# Binder replacements against a Paenibacillus DUF3303 protein

The target is a DUF3303 domain-containing protein from Paenibacillus, possibly a single domain of it.

Target sequence: MERFLYTLDFYIMPSKRSQFEKNFEKIMEAHHNHDKGLGHRLTLYRTFVGGDDVLSLSIPMESLGDMDLWMHTPEIVIEYFGEEMGIRILNDYSAAMKVWKSKITKRYEFNTAI

Starting minibinder sequence: GREFSPIENFILVFAKLVGKFDIDDEEARKFFIRQLEKLLKQLKKYDEKYLSKEAKEALRKIRQVAEEVELRQ

Modelled complex:
């Protein structure tokens, strides 16, 4: 069972949903190619009704060492697509969001045996 | 506007994660130290005056946390 959850919330500019999604998919493609065989289950949820247009990515991690991968996404993208195309993908992805938020949560186990 | 910068991205991502964390948690400290060592290695080859205002502020916060971590050791 995973001990940590890395969560990213991307607040997408309404006029740039397609731009965000297209480039986000390329970023995920680069990650998949870099780390083939990683057993991580990624979950994606997006605002369906109410609130801001948010895409939430949740990444279960066995250890904090997995952050070596997720802290260096730009390098992974540039390696896969080359510098010119990789930078364009990253620029267009960044320009399509208003703000992003992130956190790492650690599994919490209440001991209620008193 | 600005062209995407991998080192600025690393600084901003790192700062968002360590802005508030439990400094007394050994795993949190080890995570911080590991990522800080990687950042400092990259910064050795980079002139910090060219960082954006946002990245400079984020780096200042990271360094404040580093001082707090050092005092705990």
């Amino acid at each position: 069972m995973e001990r940590f959850l890395y969560t990213l919330d991307f607040y997408i500019m309404p006029s740039k949903r397609s731009q965000f999604e297209k480039n986000f998919e390329k970023i995920m493609e680069a990650h998949h190619n870099h780390d083939k065989g990683l057993g991580h289950r990624l979950t994606l949820y997006r605002t369906f009704v109410g609130g801001d247009d948010v895409l939430s990515l949740s990444i279960p991690m066995e250890s904090l060492g997995d952050m070596d991968l997720w802290m260096h996404t730009p390098e992974i993208v540039i390696e896969y697509f080359g510098e010119e195309m990789g930078i364009r993908i990253l620029n267009d992805y960044s320009a399509a969001m208003k703000v992003w938020k992130s956190k790492i949560t650690k599994r919490y186990e209440f001991n209620t045996a008193i | 506007g600005r062209e995407f910068s991998p080192i600025e991205n690393f600084i901003l991502v790192f700062a968002k994660l360590v802005g508030k964390f439990d400094i007394d948690d050994e795993e949190a400290r080890k995570f911080f130290i590991r990522q800080l060592e990687k950042l400092l290695k990259q910064l050795k080859k980079y002139d910090e005056k060219y960082l954006s205002k946002e990245a400079k502020e984020a780096l200042r916060k990271i360094r404040q946390v580093a001082e707090e971590v050092e005092l705990r050791q």

All structures and effects on binding described here come from computation, not experiment.

## Round 1: Arg2Gln+Phe4Lys+Leu12Arg+Gln35Met

The predicted effect of Arg2Gln+Phe4Lys+Leu12Arg+Gln35Met is to reduce binding relative to the starting design, which remains the template for further replacements. In the binder's N-terminal loop, Phe4 rests against target Pro74 and Leu90, whereas lysine finds no lasting partner. Met35 in helix 2 cannot keep glutamine's hydrogen bond to target Asp68, and positions 2 and 12 stay peripheral. Losing an aromatic ring from a hydrophobic patch is a plausible cause.

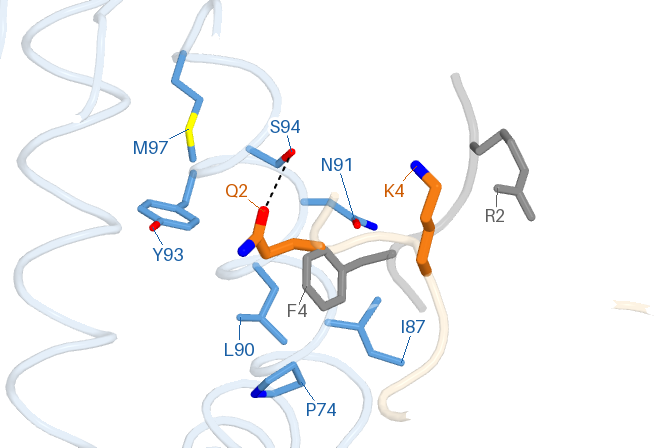
Phe4Lys and Arg2Gln near target Pro74, Leu90 and Asn91, with old side chains gray, new ones orange and target residues blue. Throughout, dashed lines are the polar contacts of just the one model drawn; the text counts only contacts that most of the models share.

## Round 2: Pro6Phe+Phe10Ile+Val13Gly+Phe14Met

Incorporating Pro6Phe+Phe10Ile+Val13Gly+Phe14Met, all in helix 1, is expected to reduce affinity sharply. Phe6 extends to target Ile78, and Met14 preserves a contact with target Met71. However, Ile10 loses phenylalanine's hold on target Met71 and His72, and Gly13 has no side chain to cover Met71 and Trp100. These smaller residues probably leave the central nonpolar surface underfilled.

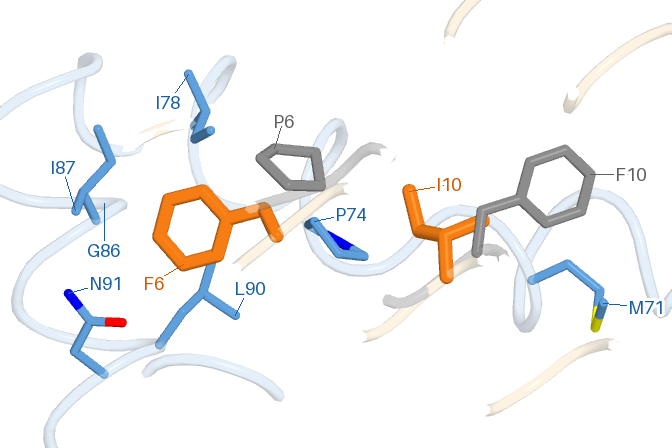
Pro6Phe and Phe10Ile beside target Met71, Pro74 and Ile78.

## Round 3: Pro6Ile+Val13Lys+Lys16Gln+Arg34Lys

According to the structural model, Pro6Ile+Val13Lys+Lys16Gln+Arg34Lys increases binding, and this variant becomes the template. Ile6 adds target Ile78 to the existing Pro74 contact. Lys13 lies along target Met71 and Trp100, as valine does, but also reaches far enough to hydrogen-bond with Tyr6 and the Trp70 backbone.

Further along helix 1, Gln16 keeps the bond to the target's Trp100 backbone and adds bonds to Ser102; an amide, both donor and acceptor, suits an exposed strand. Lys34 in helix 2 preserves the salt bridge to target Asp68. The gain cannot be assigned to any one replacement.

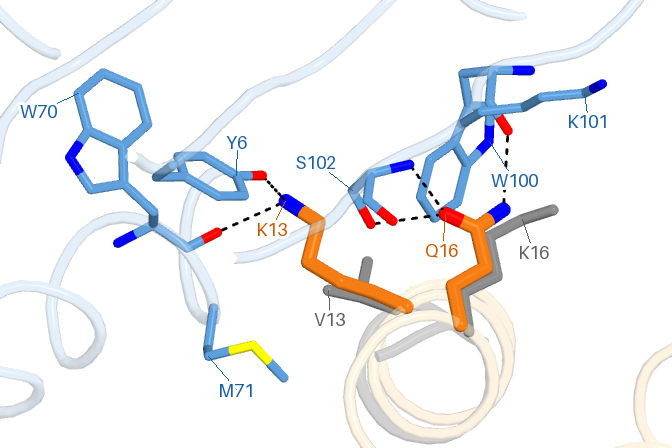
Val13Lys and Lys16Gln with target Tyr6, Trp70, Trp100 and Ser102.

## Round 4: Lys30Asp+Gln35Tyr+Lys38Glu

For Lys30Asp+Gln35Tyr+Lys38Glu, all in helix 2, the computed verdict is inconsequential, and the template is retained. Position 30 has no stable target contact in either form. Tyr35 adds target Met67 to the Met71 contact and hydrogen-bonds with Asp68. Glu38 gives up the salt bridge to target Asp68 but still bonds with His72. Gain and loss may cancel, or neither may matter much.

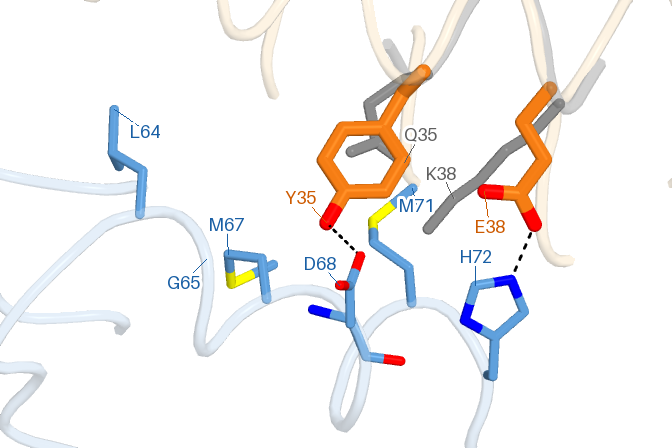
Gln35Tyr and Lys38Glu near target Met67, Asp68, Met71 and His72.

## Round 5: Asn9Tyr+Phe14Tyr+Lys34Asn+Gln35Tyr

The net prediction for Asn9Tyr+Phe14Tyr+Lys34Asn+Gln35Tyr is poorer binding. Tyr9 turns a marginal helix 1 position into a contact with target Thr73, Pro74, Trp100 and the Trp70 backbone. Tyr35 repeats its previous interactions, and position 14 still only grazes target Met71. The short, neutral Asn34 loses the salt bridge to target Asp68, which may outweigh the added contacts.

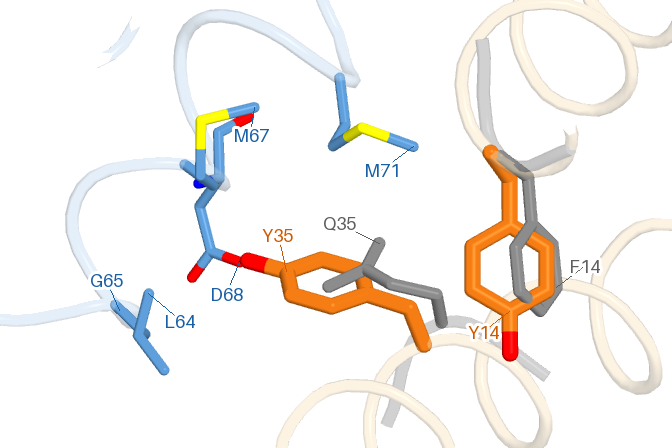
Gln35Tyr and Phe14Tyr near target Met67, Asp68 and Met71.

## Round 6: Asp25Thr+Glu27Leu+Lys38His

The binder with Asp25Thr+Glu27Leu+Lys38His is predicted to bind far less avidly than the template. It has no reliably modelled placement, so its contacts are unknown. In the template, loop residue Asp25 pairs with target Lys106, while helix 2 residues Glu27 and Lys38 pair with target Arg3 and Lys106 and with Asp68, respectively. Since round 4 tolerates losing Lys38, removal of both acids is the likelier cause.

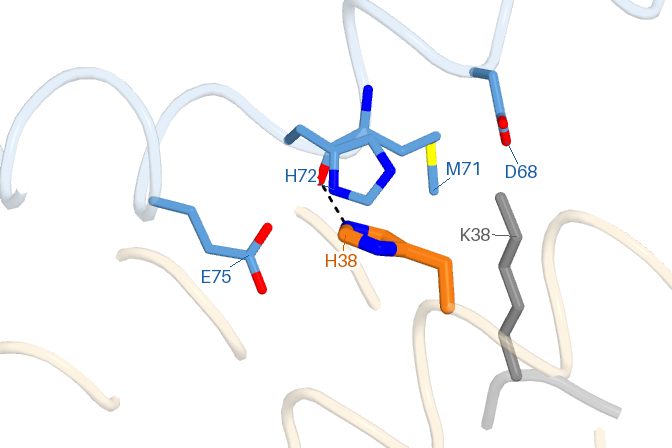
Lys38His near target Asp68, Met71 and His72.

## Round 7: Asn9Ser+Asp25Pro+Phe31Met

Relative to the template, Asn9Ser+Asp25Pro+Phe31Met greatly reduces predicted binding, again leaving the binder's position uncertain. Asn9 has little contact to lose. Proline removes the charge facing target Lys106 and may constrain the loop, while flexible methionine replaces the helix 2 ring that sits against target Leu64, Met67 and Ile104. Either could be responsible.

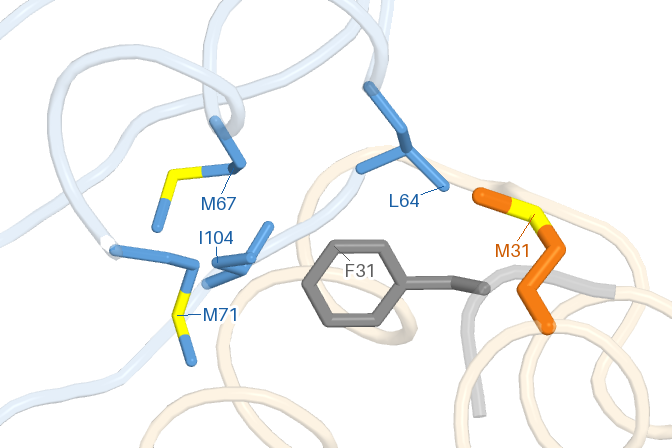
Phe31Met, laid onto the template's pose, with target Leu64, Met67, Met71 and Ile104.

## Round 8: Asn9Gln+Gln16Asp+Phe31Trp+Lys38Glu

Incorporating Asn9Gln+Gln16Asp+Phe31Trp+Lys38Glu is expected to lower affinity markedly. Gln9 touches target Pro74, and Trp31 keeps phenylalanine's partners. Asp16 still bonds with target Ser102 but loses the Trp100 backbone, consistent with a shorter side chain that cannot donate a hydrogen bond. Glu38 forfeits the polar links to target Asp68 and His72, and binder Lys13 loses target Tyr6. The cost may be spread across these polar interactions.

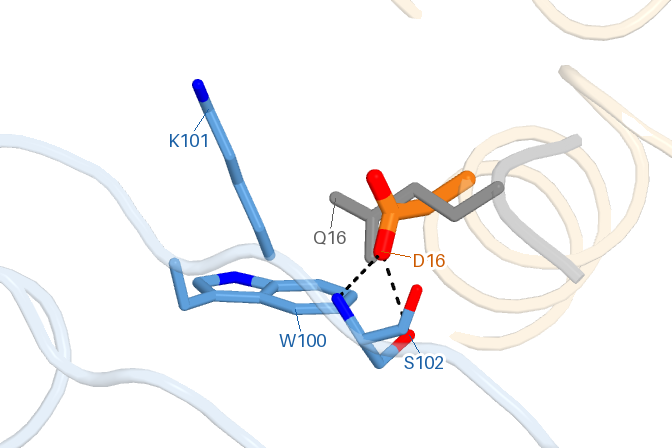
Gln16Asp beside target Trp100, Lys101 and Ser102.

## Round 9: Arg2Met+Gln16Glu+Phe31Met+Lys38Leu

According to the model, Arg2Met+Gln16Glu+Phe31Met+Lys38Leu strongly decreases binding, and no dependable bound arrangement emerges. Arg2 is peripheral in the template. Glu16 matches glutamine's length but lacks its donor group for the target strand, Met31 removes the ring from the hydrophobic patch, and Leu38 cannot pair with target Asp68. Their separate effects are unresolved.

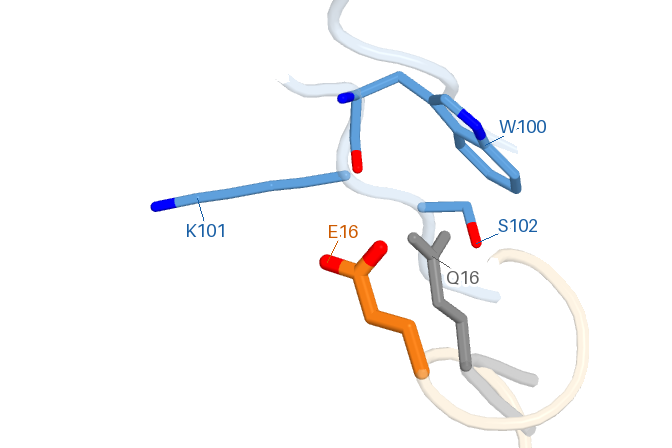
Gln16Glu beside target Trp100, Lys101 and Ser102.

## Round 10: Asn9His+Phe14Val+Leu71Ala

For Asn9His+Phe14Val+Leu71Ala, the computed verdict is beneficial, and this variant becomes the template. The His9 ring settles against target Pro74 and Trp100, which asparagine only brushes. Val14 remains marginal, but nearby binder Leu17 regains contact with target Met71. Binder position 71, in helix 3, makes no sustained target contact before or after. Closer packing along helix 1 may explain the gain, although no replacement is tested alone.

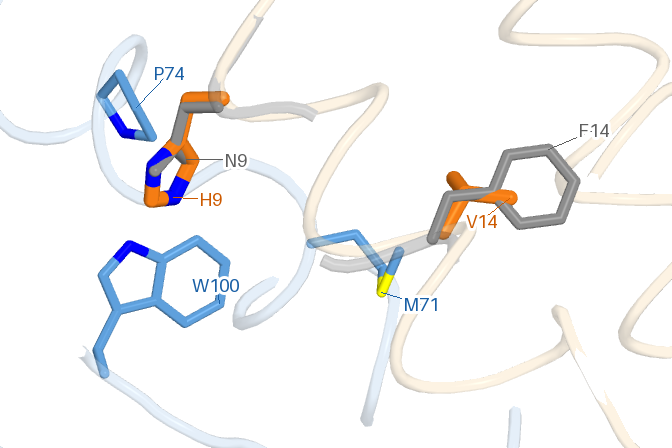
Asn9His and Phe14Val with target Met71, Pro74 and Trp100.

## Round 11: Phe10Thr+Lys13Met+Leu17Tyr

The net prediction for Phe10Thr+Lys13Met+Leu17Tyr is much poorer binding. The small, polar Thr10 disengages from target Met71 and His72. Met13 keeps lysine's nonpolar contacts but cannot reproduce its bonds to target Tyr6 and Trp70. The bulkier Tyr17 retains target Met71 and Ile104 while losing Ser102 and Lys103. Helix 1 thus appears to lose both fit and polar anchoring.

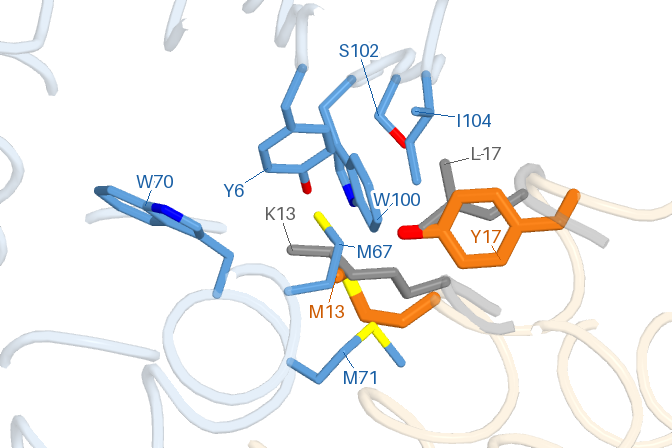
Leu17Tyr and Lys13Met with target Tyr6, Trp70, Met71, Trp100 and Ile104.

## Round 12: Phe10Gly+Val14Phe+Leu17Phe+Phe31Gly

The binder with Phe10Gly+Val14Phe+Leu17Phe+Phe31Gly is expected to bind far less avidly than the template, and it cannot be placed with confidence. The glycines strip away the rings facing target Met71 and His72 and target Leu64, Met67 and Ile104, and may destabilize both helices. Phe14 restores a starting residue, while Phe17 may crowd the space that leucine fills.

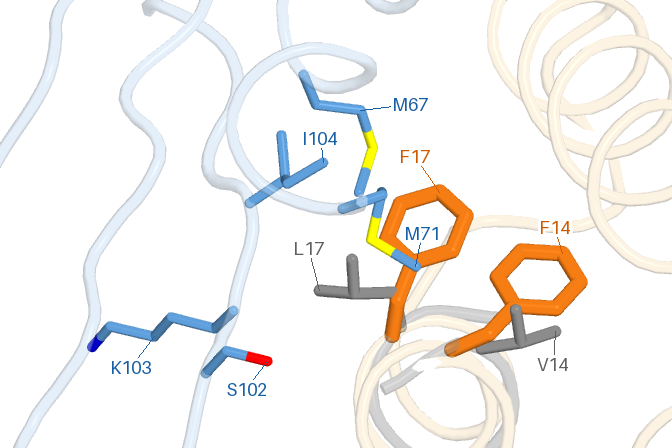
Leu17Phe and Val14Phe near target Met67, Met71 and Ile104.

## Round 13: Glu3Thr+Gln16Val+Glu27Gly

The modelled effect of Glu3Thr+Gln16Val+Glu27Gly is a large reduction in binding. In the N-terminal loop, Thr3 loosens the contact with target Ile87. Val16 stays against target Trp100 and Ser102 without hydrogen-bonding to them, and Gly27 abandons the salt bridges to target Arg3 and Lys106. Proximity alone seems a poor substitute for these polar interactions.

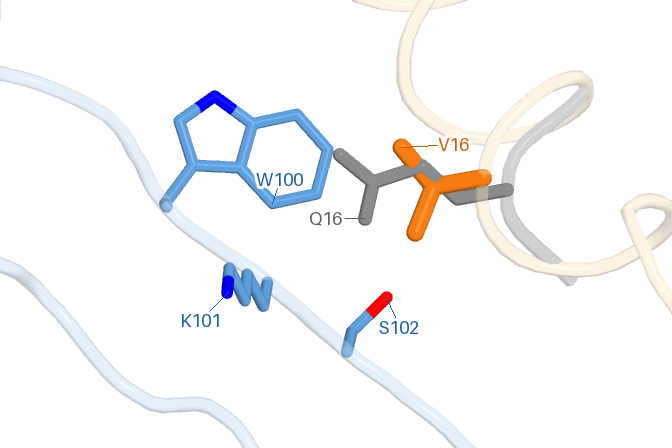
Gln16Val beside target Trp100, Lys101 and Ser102.

## Round 14: Arg2Lys+Phe4Leu+Ile6Lys

Incorporating Arg2Lys+Phe4Leu+Ile6Lys is predicted to reduce affinity substantially. Lys2 gains target Glu83 and Ile87, but Leu4 loses phenylalanine's contacts with target Pro74, Leu90 and Asn91, including a backbone hydrogen bond. Lys6 keeps target Glu75 and Ile78 but also leaves Pro74. Together with round 1, this suggests that position 4 needs the ring's size and shape as well as hydrophobicity.

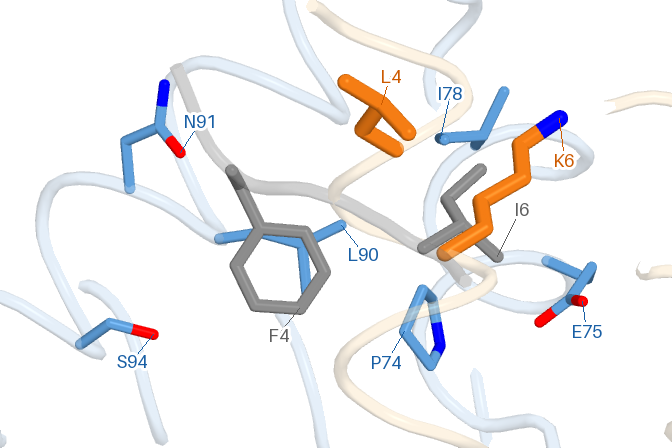
Ile6Lys and Phe4Leu near target Pro74, Ile78, Leu90 and Asn91.

## Round 15: Glu3Phe+Leu17Asn+Phe31Trp

According to the structural model, Glu3Phe+Leu17Asn+Phe31Trp greatly decreases binding. Phe3 loses target Ile87, and Trp31 trades target Met67 for Met71. Asn17 hydrogen-bonds with target Ser102 but leaves Met71 and Lys103, while binder Gln16 loses a bond to Ser102. A polar group at position 17 probably suits this partly hydrophobic site poorly and may compete with its neighbor.

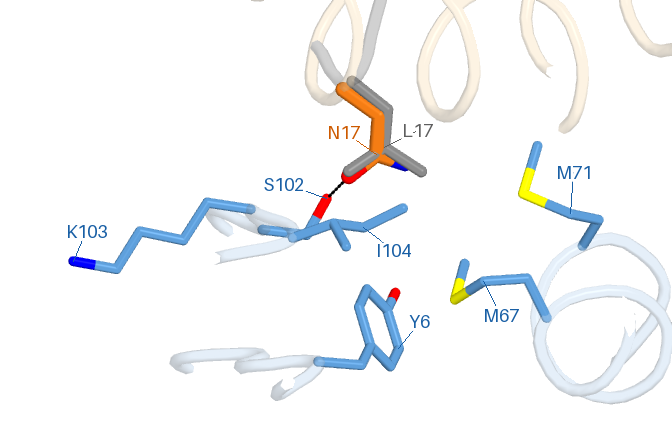
Leu17Asn with target Met71, Ser102, Lys103 and Ile104.

## Round 16: Ile6Met+Phe10Tyr+Gln16Leu+Leu17Met

For Ile6Met+Phe10Tyr+Gln16Leu+Leu17Met, the computed verdict is strongly detrimental. Met6 keeps isoleucine's partners, whereas Tyr10 loses target His72. Leu16 touches only target Trp100, without hydrogen bonds, and Met17 turns from target Ser102, Lys103 and Ile104 toward Tyr6 and Met67. Release of that strand by both residues probably contributes.

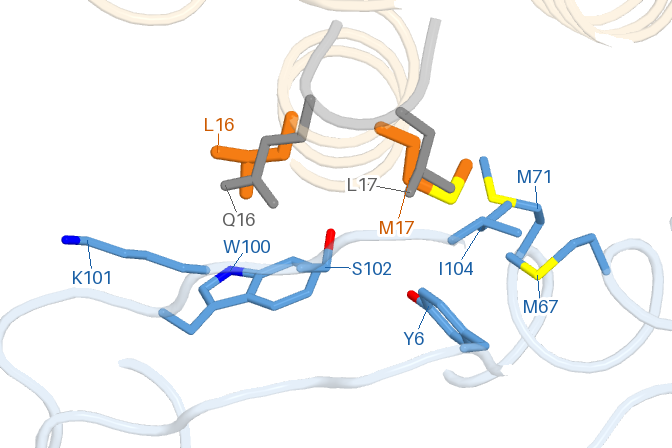
Leu17Met and Gln16Leu with target Tyr6, Met67, Trp100, Ser102 and Ile104.

## Round 17: Phe10Val+Val14Pro+Gln16Leu

The net prediction for Phe10Val+Val14Pro+Gln16Leu is much poorer binding, with the binder displaced on the target. Val10 no longer engages the target, and Leu16 slides toward target Lys103 and Ile104 without its hydrogen bonds. Pro14 contacts target Met71, but a mid-helix proline may distort helix 1. Binder Phe4 also comes away from target Pro74 and Leu90.

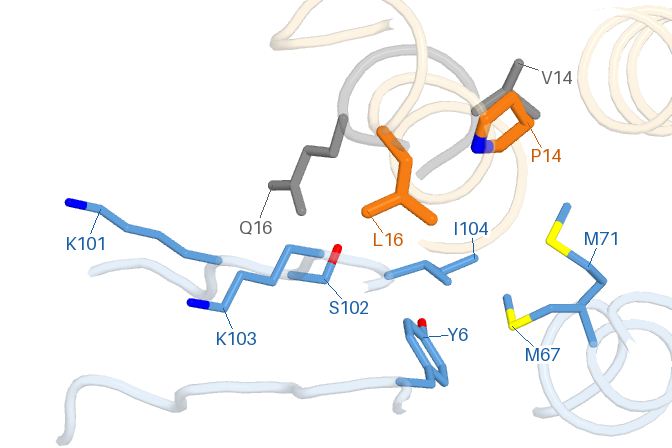
Gln16Leu and Val14Pro near target Met71, Ser102, Lys103 and Ile104.

## Round 18: Glu3Lys+Val14Leu+Glu27Tyr

The binder with Glu3Lys+Val14Leu+Glu27Tyr is predicted to bind less avidly than the template. Lys3 loses target Ile87. Leu14 remains marginal, although binder Leu17 and Gln35 lose target Met71. Tyr27 lies against target Arg3 and Phe4 but forms neither of glutamate's salt bridges, again suggesting that this basic patch prefers an acid.

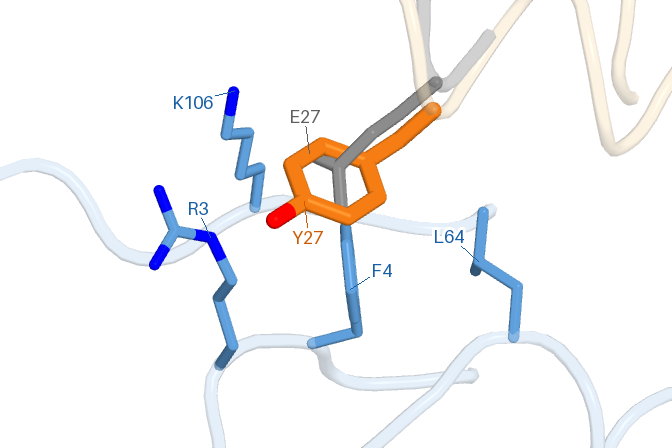
Glu27Tyr with target Arg3, Phe4, Leu64 and Lys106.

## The final design and the target's preferences

The best design is the round 10 template, carrying Pro6Ile+Asn9His+Val13Lys+Phe14Val+Lys16Gln+Arg34Lys+Leu71Ala. It is predicted to bind far better than the starting design, with a confidently modelled interface.

Final sequence: GREFSIIEHFILKVAQLVGKFDIDDEEARKFFIKQLEKLLKQLKKYDEKYLSKEAKEALRKIRQVAEEVEARQ

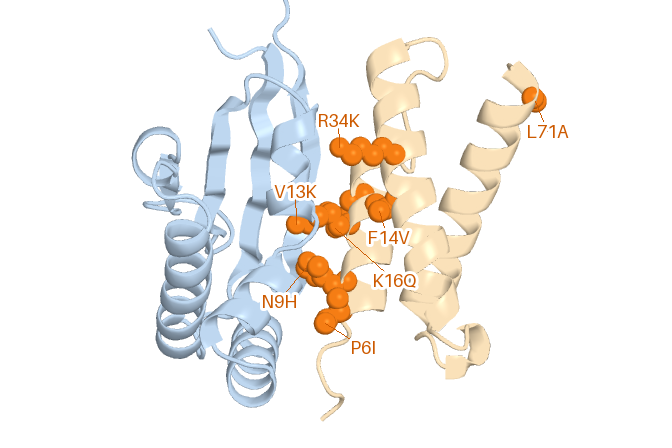
The final complex, with the target pale blue, the binder pale orange and side chains that differ from the start as orange spheres.

Because replacements always come in groups, preferences at single positions are inferences. The predictions favor a hydrophobic framework: binder Phe4 and Ile6 around target Pro74, Ile78 and Leu90; Phe10 and Leu17 around target Met71; and Phe31 against target Leu64, Met67 and Ile104. Binder His9 adds a compact ring beside target Pro74 and Trp100.

They also favor specific polar partners. Binder position 13 suits a long donor, lysine, reaching target Tyr6 and the Trp70 backbone, and position 16 suits glutamine along the target's Trp100–Ser102 strand. Acids at binder positions 25 and 27 complement target Arg3 and Lys106, and a base at 34 complements target Asp68. Binder positions 30, 35 and 38 appear more tolerant, at least when changed together.

The predictions disfavor replacing the phenylalanines at binder positions 4, 10 and 31, putting acidic or aliphatic residues at 16, exchanging Leu17, and removing the acids at 25 and 27. Extra contacts elsewhere do not appear to repay the loss of these anchors.